The starting design is a 65-residue minibinder that lays two helices against its target, a host attachment protein from Rhodospirillales.

Target sequence: MPTHRTLLIVVADGEHARFVRPSGDNALHTVSHLDSDTAHQRSSDLRSDHPGASFHTGASAHHAITPRHDPHEMEKEKFAKLVAERLNAAAERSEFDDLVLIAPPHTLTAIREGLDSDTTDRMIGMLERDLVKTPDHELWSHVKSWVPPVHRTVL

Starting binder: GALDEEQQEELRLLIRFFEEREAKFRRAIRRARAAGSPALPALEAGRRRMLRNQRRNVQRFRELA

The predicted pose of the binder on its target:
């Protein structure tokens, strides 16, 4: 039986997300990551969109026919939705009790908008920062206030 | 010691988050009560859970200060 709550820390921007957990002794460990999948999405879209249609329409969409609305914003919105969906699924599987989100303001807002009620109830903290490229050992100083005491060293 | 600048920002964001959630709960409860909605007990339970979480998380910052 658990005697302490498990913490998941998400560090994200519009293209990358890292899923980080406390590992004891004042340490953190990135357990997985998610990246915008634009190149793979292009291949997958071609196969799923056409029952016999040509691949050339999908392959050229990035250069010639891509919509005039900001495709970079569309990709960021899609990515934030993927991060939120990953978190909702993990919460449903009881993979964490508490959640901290660290992301620039617009990414943080977009991820929060995709969280269901149960996942939102697990939130215990936020930081409006772009720390995606910050190594695990440098993250500690930013998040230690949320780390359960069981993972913090007693001197 | 005292909270540093980043910890103070973390605390401010946390407080704002809970205030926003409490306001949403208060509005939803007000509407549900006026309508006689069967959702009212679940909304009230959700608000109580949120307030317990708020107290627990504020206590962490008191221990840091």
């Amino acid at each position: 039986m658990p005697t302490h709550r498990t913490l998941l820390i998400v560090v994200a921007d519009g293209e990358h997300a890292r899923f980080v957990r406390p590992s004891g002794d004042n340490a953190l460990h990135t357990v997985s990551h998610l990246d915008s999948d634009t190149a793979h999405q292009r291949s997958s879209d071609l196969r799923s969109d056409h029952p016999g249609a040509s691949f050339h329409t999908g392959a050229s969409a990035h250069h010639a026919i891509t919509p005039r609305h900001d495709p970079h914003e569309m990709e960021k919105e899609k990515f934030a939705k993927l991060v939120a969906e990953r978190l909702n699924a993990a919460a449903e599987r009881s993979e964490f009790d508490d959640l901290v989100l660290i992301a620039p303001p617009h990414t943080l807002t977009a991820i929060r908008e995709g969280l269901d009620s149960d996942t939102t109830d697990r939130m215990i903290g936020m930081l409006e920062r772009d720390l995606v490229k910050t190594p695990d050992h440098e993250l500690w100083s930013h998040v230690k206030s949320w780390v359960p005491p069981v993972h913090r060293t007693v001197l | 010691g005292a909270l540093d600048e980043e910890q103070q920002e973390e605390l401010r964001l946390l407080i704002r988050f809970f205030e926003e959630r409490e306001a949403k709960f208060r509005r939803a409860i007000r509407r549900a009560r006026a309508a006689g909605s069967p959702a009212l007990p679940a909304l009230e339970a959700g608000r109580r859970r949120m307030l317990r979480n708020q107290r627990r998380n504020v206590q962490r910052f008191r221990e840091l200060a």

All structures and binding effects described here are computed, not measured. Target residues mentioned below are numbered above 100, apart from Arg5; the rest belong to the binder.

On the first helix, Glu6, Glu10, Leu13, Leu14 and Phe17 follow the target's largely hydrophobic loop and strand from Met123 to Arg129, while Glu20 and Arg21 pair with the target's Arg112 and Asp121. The second helix reaches Asp121, Ile124 and Ser145. Each mutant is made from, and compared with, the best design so far, called the template.

Does E10Q confer improved recognition of the target? Yes, predicted recognition improves greatly. Glu10 rests against the target's Leu127 and Trp146; glutamine keeps the Trp146 contact and hydrogen-bonds to the backbone of His142. A neutral amide, able to donate a hydrogen bond, probably suits this hydrophobic spot better than a charge. This mutant becomes the template.

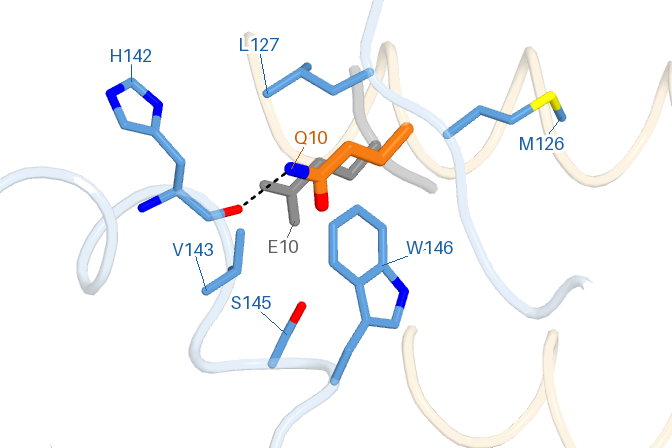
E10Q beside Leu127, His142 and Trp146, with the old side chain gray, the new one orange and target residues blue. Only one of the repeated predictions is pictured each time, with dashes for its possible hydrogen bonds; some don't hold up in repeat predictions, and the text doesn't count them.

Does R21W give better affinity than the template has? No, predicted affinity is poorer. Tryptophan still touches Thr120 and adds Ser117, but gives up arginine's salt bridge to Asp121, apparently the more valuable contact.

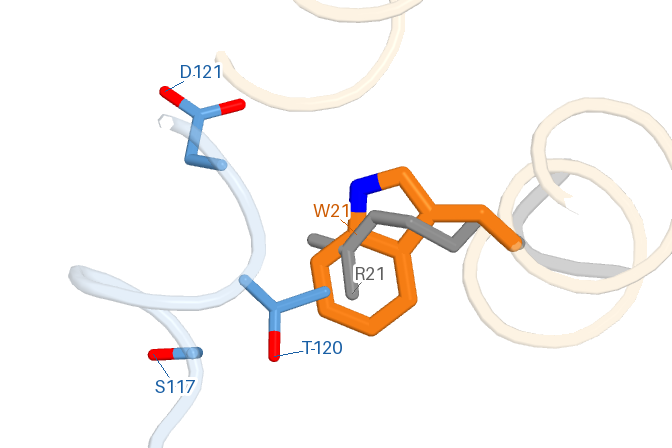
R21W beside the target's Ser117, Thr120 and Asp121.

Do E6D, L14A, F17D and R60E make the design bind better? No, it is predicted to bind far worse, and cannot be placed reliably. Phe17 had nestled among Arg112, Thr120, Met123 and Met126, where a small acid seems a poor replacement, though any of the four substitutions could contribute.

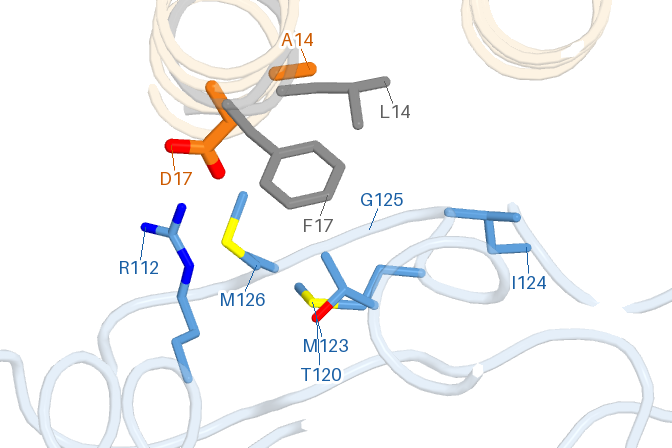
F17D and L14A laid onto the template's pose, near the target's Met123, Ile124 and Met126.

With Q10F, F17W, R21V and N57S, is the binder better, worse or equivalent? Far worse, by prediction, with no dependable bound structure. These positions had supplied the His142 hydrogen bond, methionine packing, an Asp121 salt bridge and an Ile124 contact, so blame cannot be assigned to one.

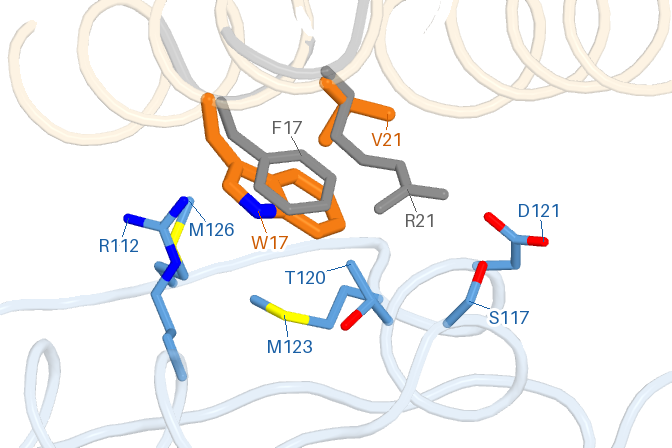
F17W and R21V laid onto the template's pose, near the target's Thr120, Asp121 and Met123.

Suppose D4T, F18H, P41A and R47Y were present: would this be a poorer binder? Yes, a far poorer one is predicted, its placement uncertain. None of the replaced residues touches the target steadily, so the contacts do not explain the loss.

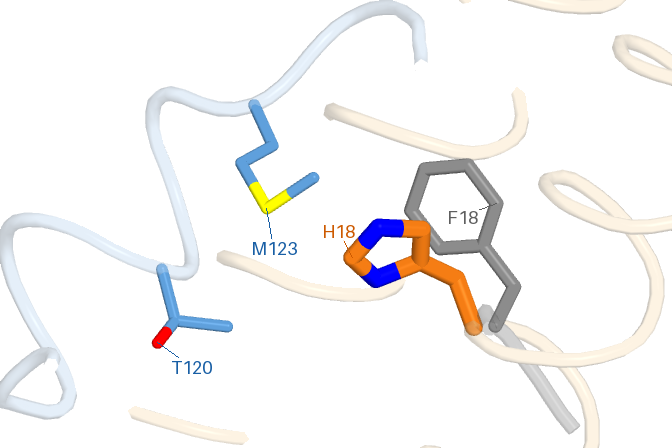
F18H near the target's Thr120 and Met123.

If we make L13W, do we lose affinity? Yes, computed affinity falls sharply. Leu13 lies against the strand at Met126 and Glu128, whereas tryptophan meets Met123, Gly125 and Met126. The binder's Phe17 loses Met126 and its Glu20 loses Arg112, suggesting that the bulky ring crowds its neighbors.

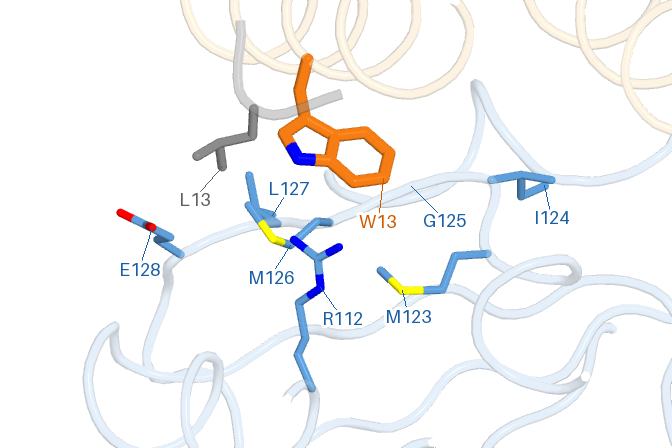
L13W among the target's Arg112, Met123, Gly125, Met126 and Glu128.

Do F18Y, R31E, P41A and F61Y improve recognition of the target? Yes, modelled recognition improves greatly. On the second helix, Phe61 only grazes Trp146, while Tyr61 hydrogen-bonds to it. Tyr18 newly brushes Met123, and positions 31 and 41 still make no steady contact. Elsewhere, Glu9 gains a hydrogen bond to the Glu128 backbone and Leu64 leaves Ser145. No single substitution can take the credit, and all four pass into the template.

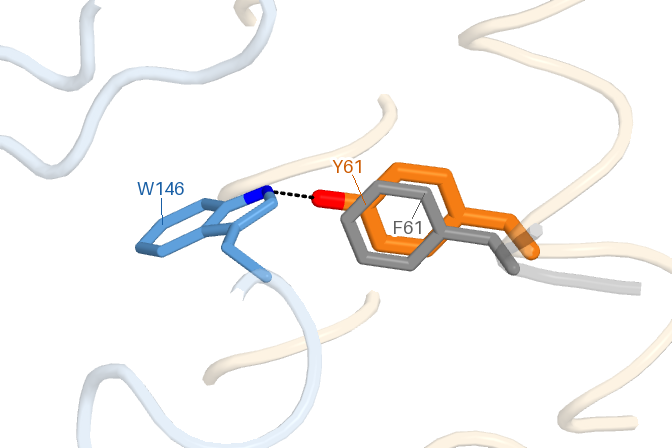
F61Y beside the target's Trp146.

Does Y61T give better affinity than this template has? No, predicted affinity is much poorer. Threonine loses the hydrogen bond and only skims Ile124 and Trp146. It too has a hydroxyl, but probably lacks the ring's reach and surface.

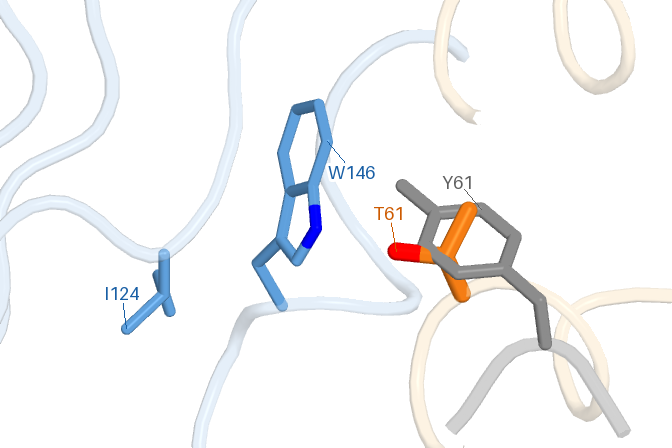
Y61T near the target's Ile124 and Trp146.

Do Q10L, L14W, R56L and N57I strengthen binding? No, predicted binding is far weaker, with no trustworthy arrangement on the target. The mutant removes a like charge near the target's Arg5, but also replaces the amides touching Trp146 and Ile124 and enlarges position 14 beside the strand. These effects cannot be separated.

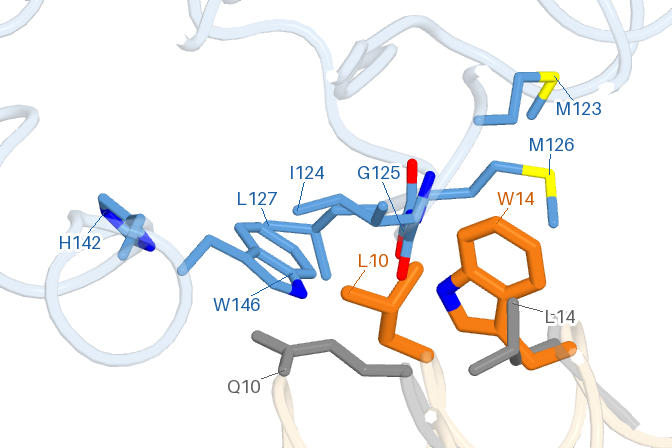
Q10L and L14W laid onto the template's pose, near the target's Ile124, Leu127 and Trp146.

Do L13W, L14F, R49E and N53K yield a better, worse or equivalent binder? A far worse one is predicted, without a reliable complex. L13W was already harmful alone. Arg49 and Asn53 both held Asp121, which a glutamate at 49 would be expected to repel.

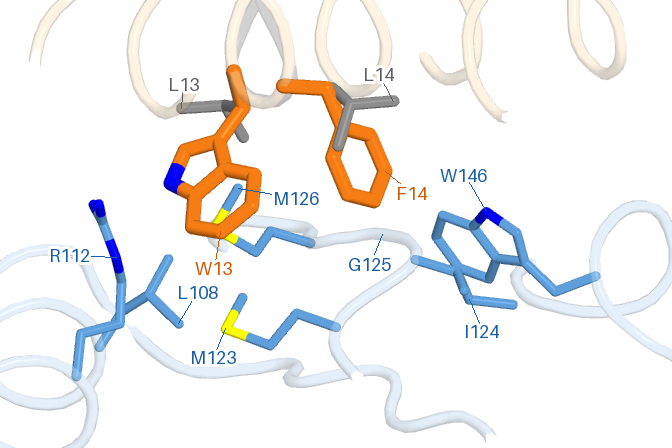
L13W and L14F laid onto the template's pose, near the target's Met123, Ile124 and Met126.

Suppose the template carried Q10T, L14N, R56D and Y61R: would it bind more poorly? Yes, far more poorly in the prediction, which settles on no clear placement. Gln10 and Tyr61 both met Trp146, so replacing them may matter, although neither change is isolated here.

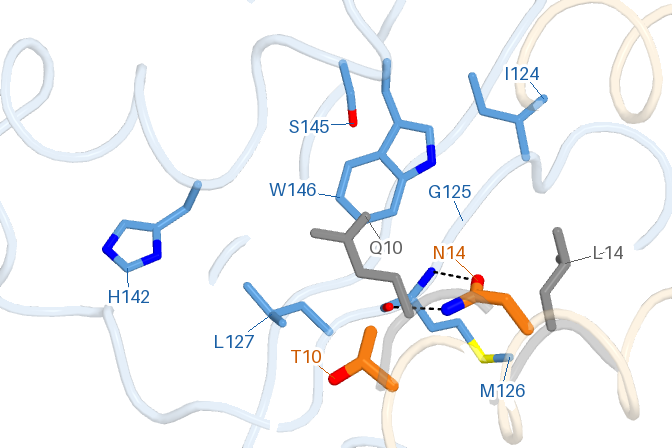
Q10T and L14N near the target's Ile124, Met126 and Trp146.

If we make D4T, E22D, Q54R and Y61F, do we lose affinity? No, predicted affinity is roughly kept, and the template stays. The first three positions make no steady target contact. Phe61 trades the Trp146 hydrogen bond for packing against that residue, hinting that the ring matters more than the hydroxyl.

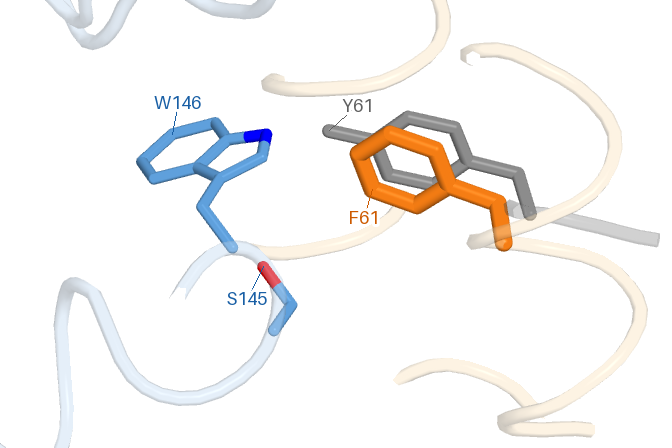
Y61F beside the target's Ser145 and Trp146.

Do A23R, E31R, A34G and Y61H confer improved recognition? No, predicted recognition worsens. His61 loses the hydrogen bond and scarcely reaches Trp146. Its smaller ring may be responsible, but the other substitutions could act indirectly, for example by glycine loosening the first helix.

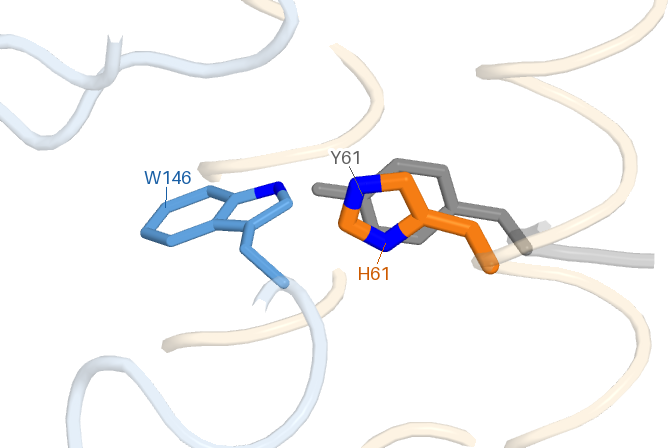
Y61H beside the target's Trp146.

Do Q10Y, R21E, R60E and L64F give better affinity than the template has? No, computed affinity is much poorer, and the bound position is uncertain. Arg21 had paired with Asp121, Gln10 and Arg60 had leaned on Trp146, and Leu64 had grazed Ser145. Placing an acid opposite Asp121 is one plausible cause among several.

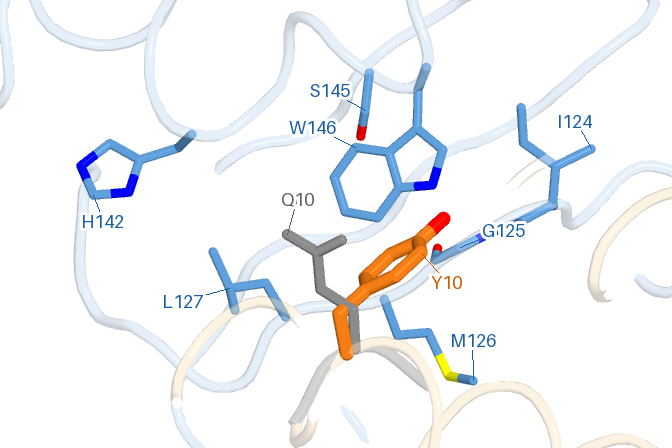
Q10Y laid onto the template's pose, near the target's Leu127, His142 and Trp146.

Does E6D alone make the design bind better? No, it is predicted to bind worse. Aspartate keeps the salt bridge to Arg129 but loses glutamate's packing against Leu127 and His142 and its hydrogen bond to His142. Being one carbon shorter, it probably cannot span the site.

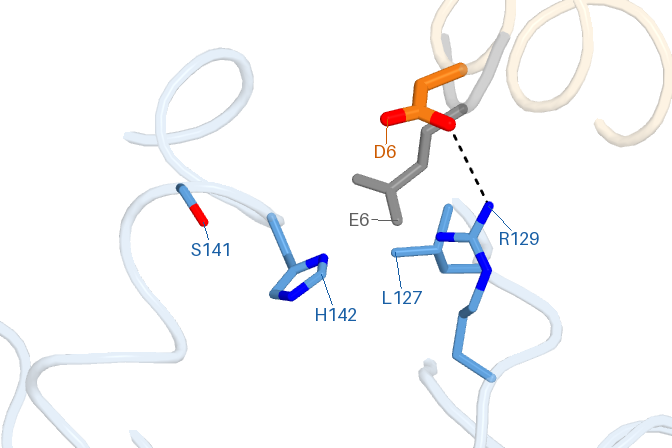
E6D among the target's Leu127, Arg129 and His142.

With E6L, is the binder better, worse or equivalent? About equivalent, by prediction, so the template keeps Glu6. Leucine gives up the salt bridge and hydrogen bond yet still lies against Leu127 and His142, and the binder's Gln10 gains contact with Leu127. Set beside E6D, this suggests that packing matters more here than charge.

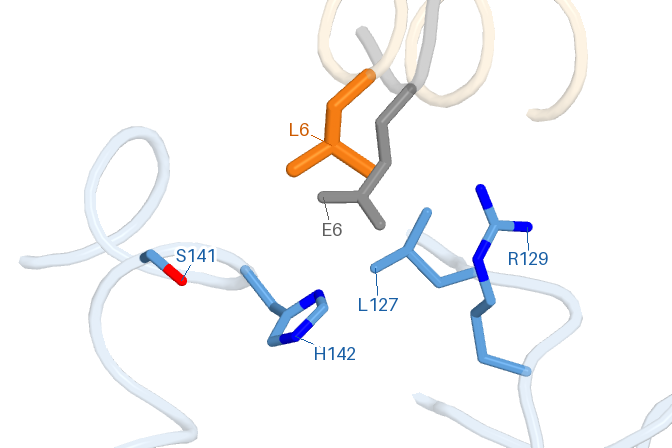
E6L among the target's Leu127, Arg129 and His142.

Suppose L14Y were present: would this be a poorer binder? Yes, a far poorer one is predicted. Leu14 lightly touches Ile124, Gly125 and Met126, whereas tyrosine presses on Ile124. Phe17 and Leu64 gain contacts with Arg112 and Ser145, but Glu9 loses its bond to the Glu128 backbone. The larger ring may shift the helix, though the contacts alone do not explain so large a loss.

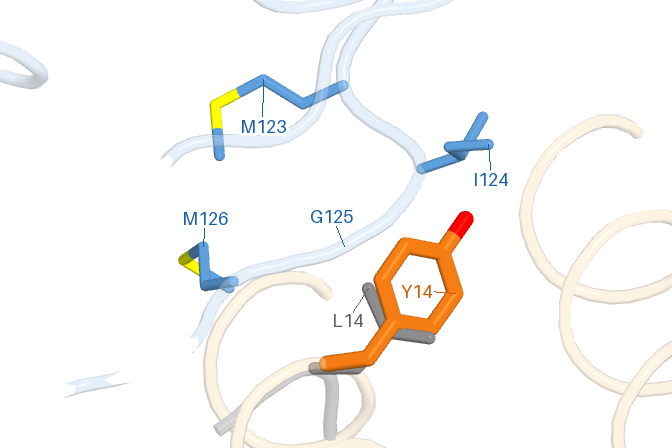
L14Y beside the target's Met123, Ile124, Gly125 and Met126.

The best design overall carries E10Q, F18Y, R31E, P41A and F61Y. Its complex is modelled with confidence, and it is predicted to bind far better than the start.

Final binder: GALDEEQQEQLRLLIRFYEEREAKFRRAIREARAAGSPALAALEAGRRRMLRNQRRNVQRYRELA

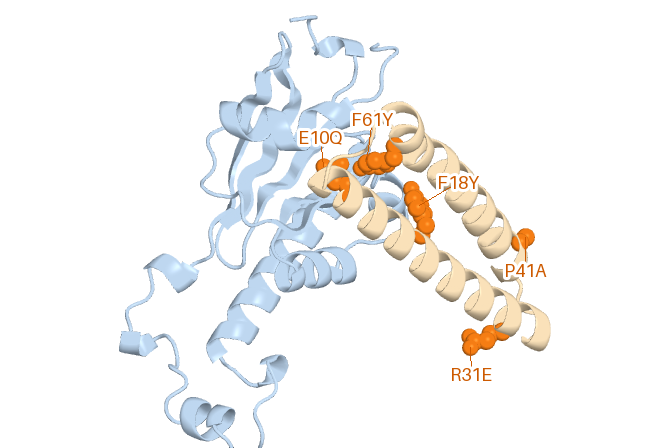
The final complex, with the target pale blue, the binder pale orange and side chains that differ from the start as orange spheres.

Along the target's strand, the predictions favor moderately sized side chains: glutamate or leucine at binder position 6 to reach Leu127 and His142, and leucines at 13 and 14. Around Trp146 they favor glutamine over glutamate at 10, although its backbone hydrogen bond is absent from the final model, and tyrosine or phenylalanine at 61. The favored design also keeps Phe17 against the methionines, Glu20 opposite Arg112, Asn57 on Ile124, Arg60 on Trp146, and Arg21, Arg49 and Asn53 around Asp121, though of these only Arg21 was varied alone. The predictions disfavor bulky rings at 13 and 14, short side chains at 6 and 61, and trading the salt bridge at 21 for aromatic bulk.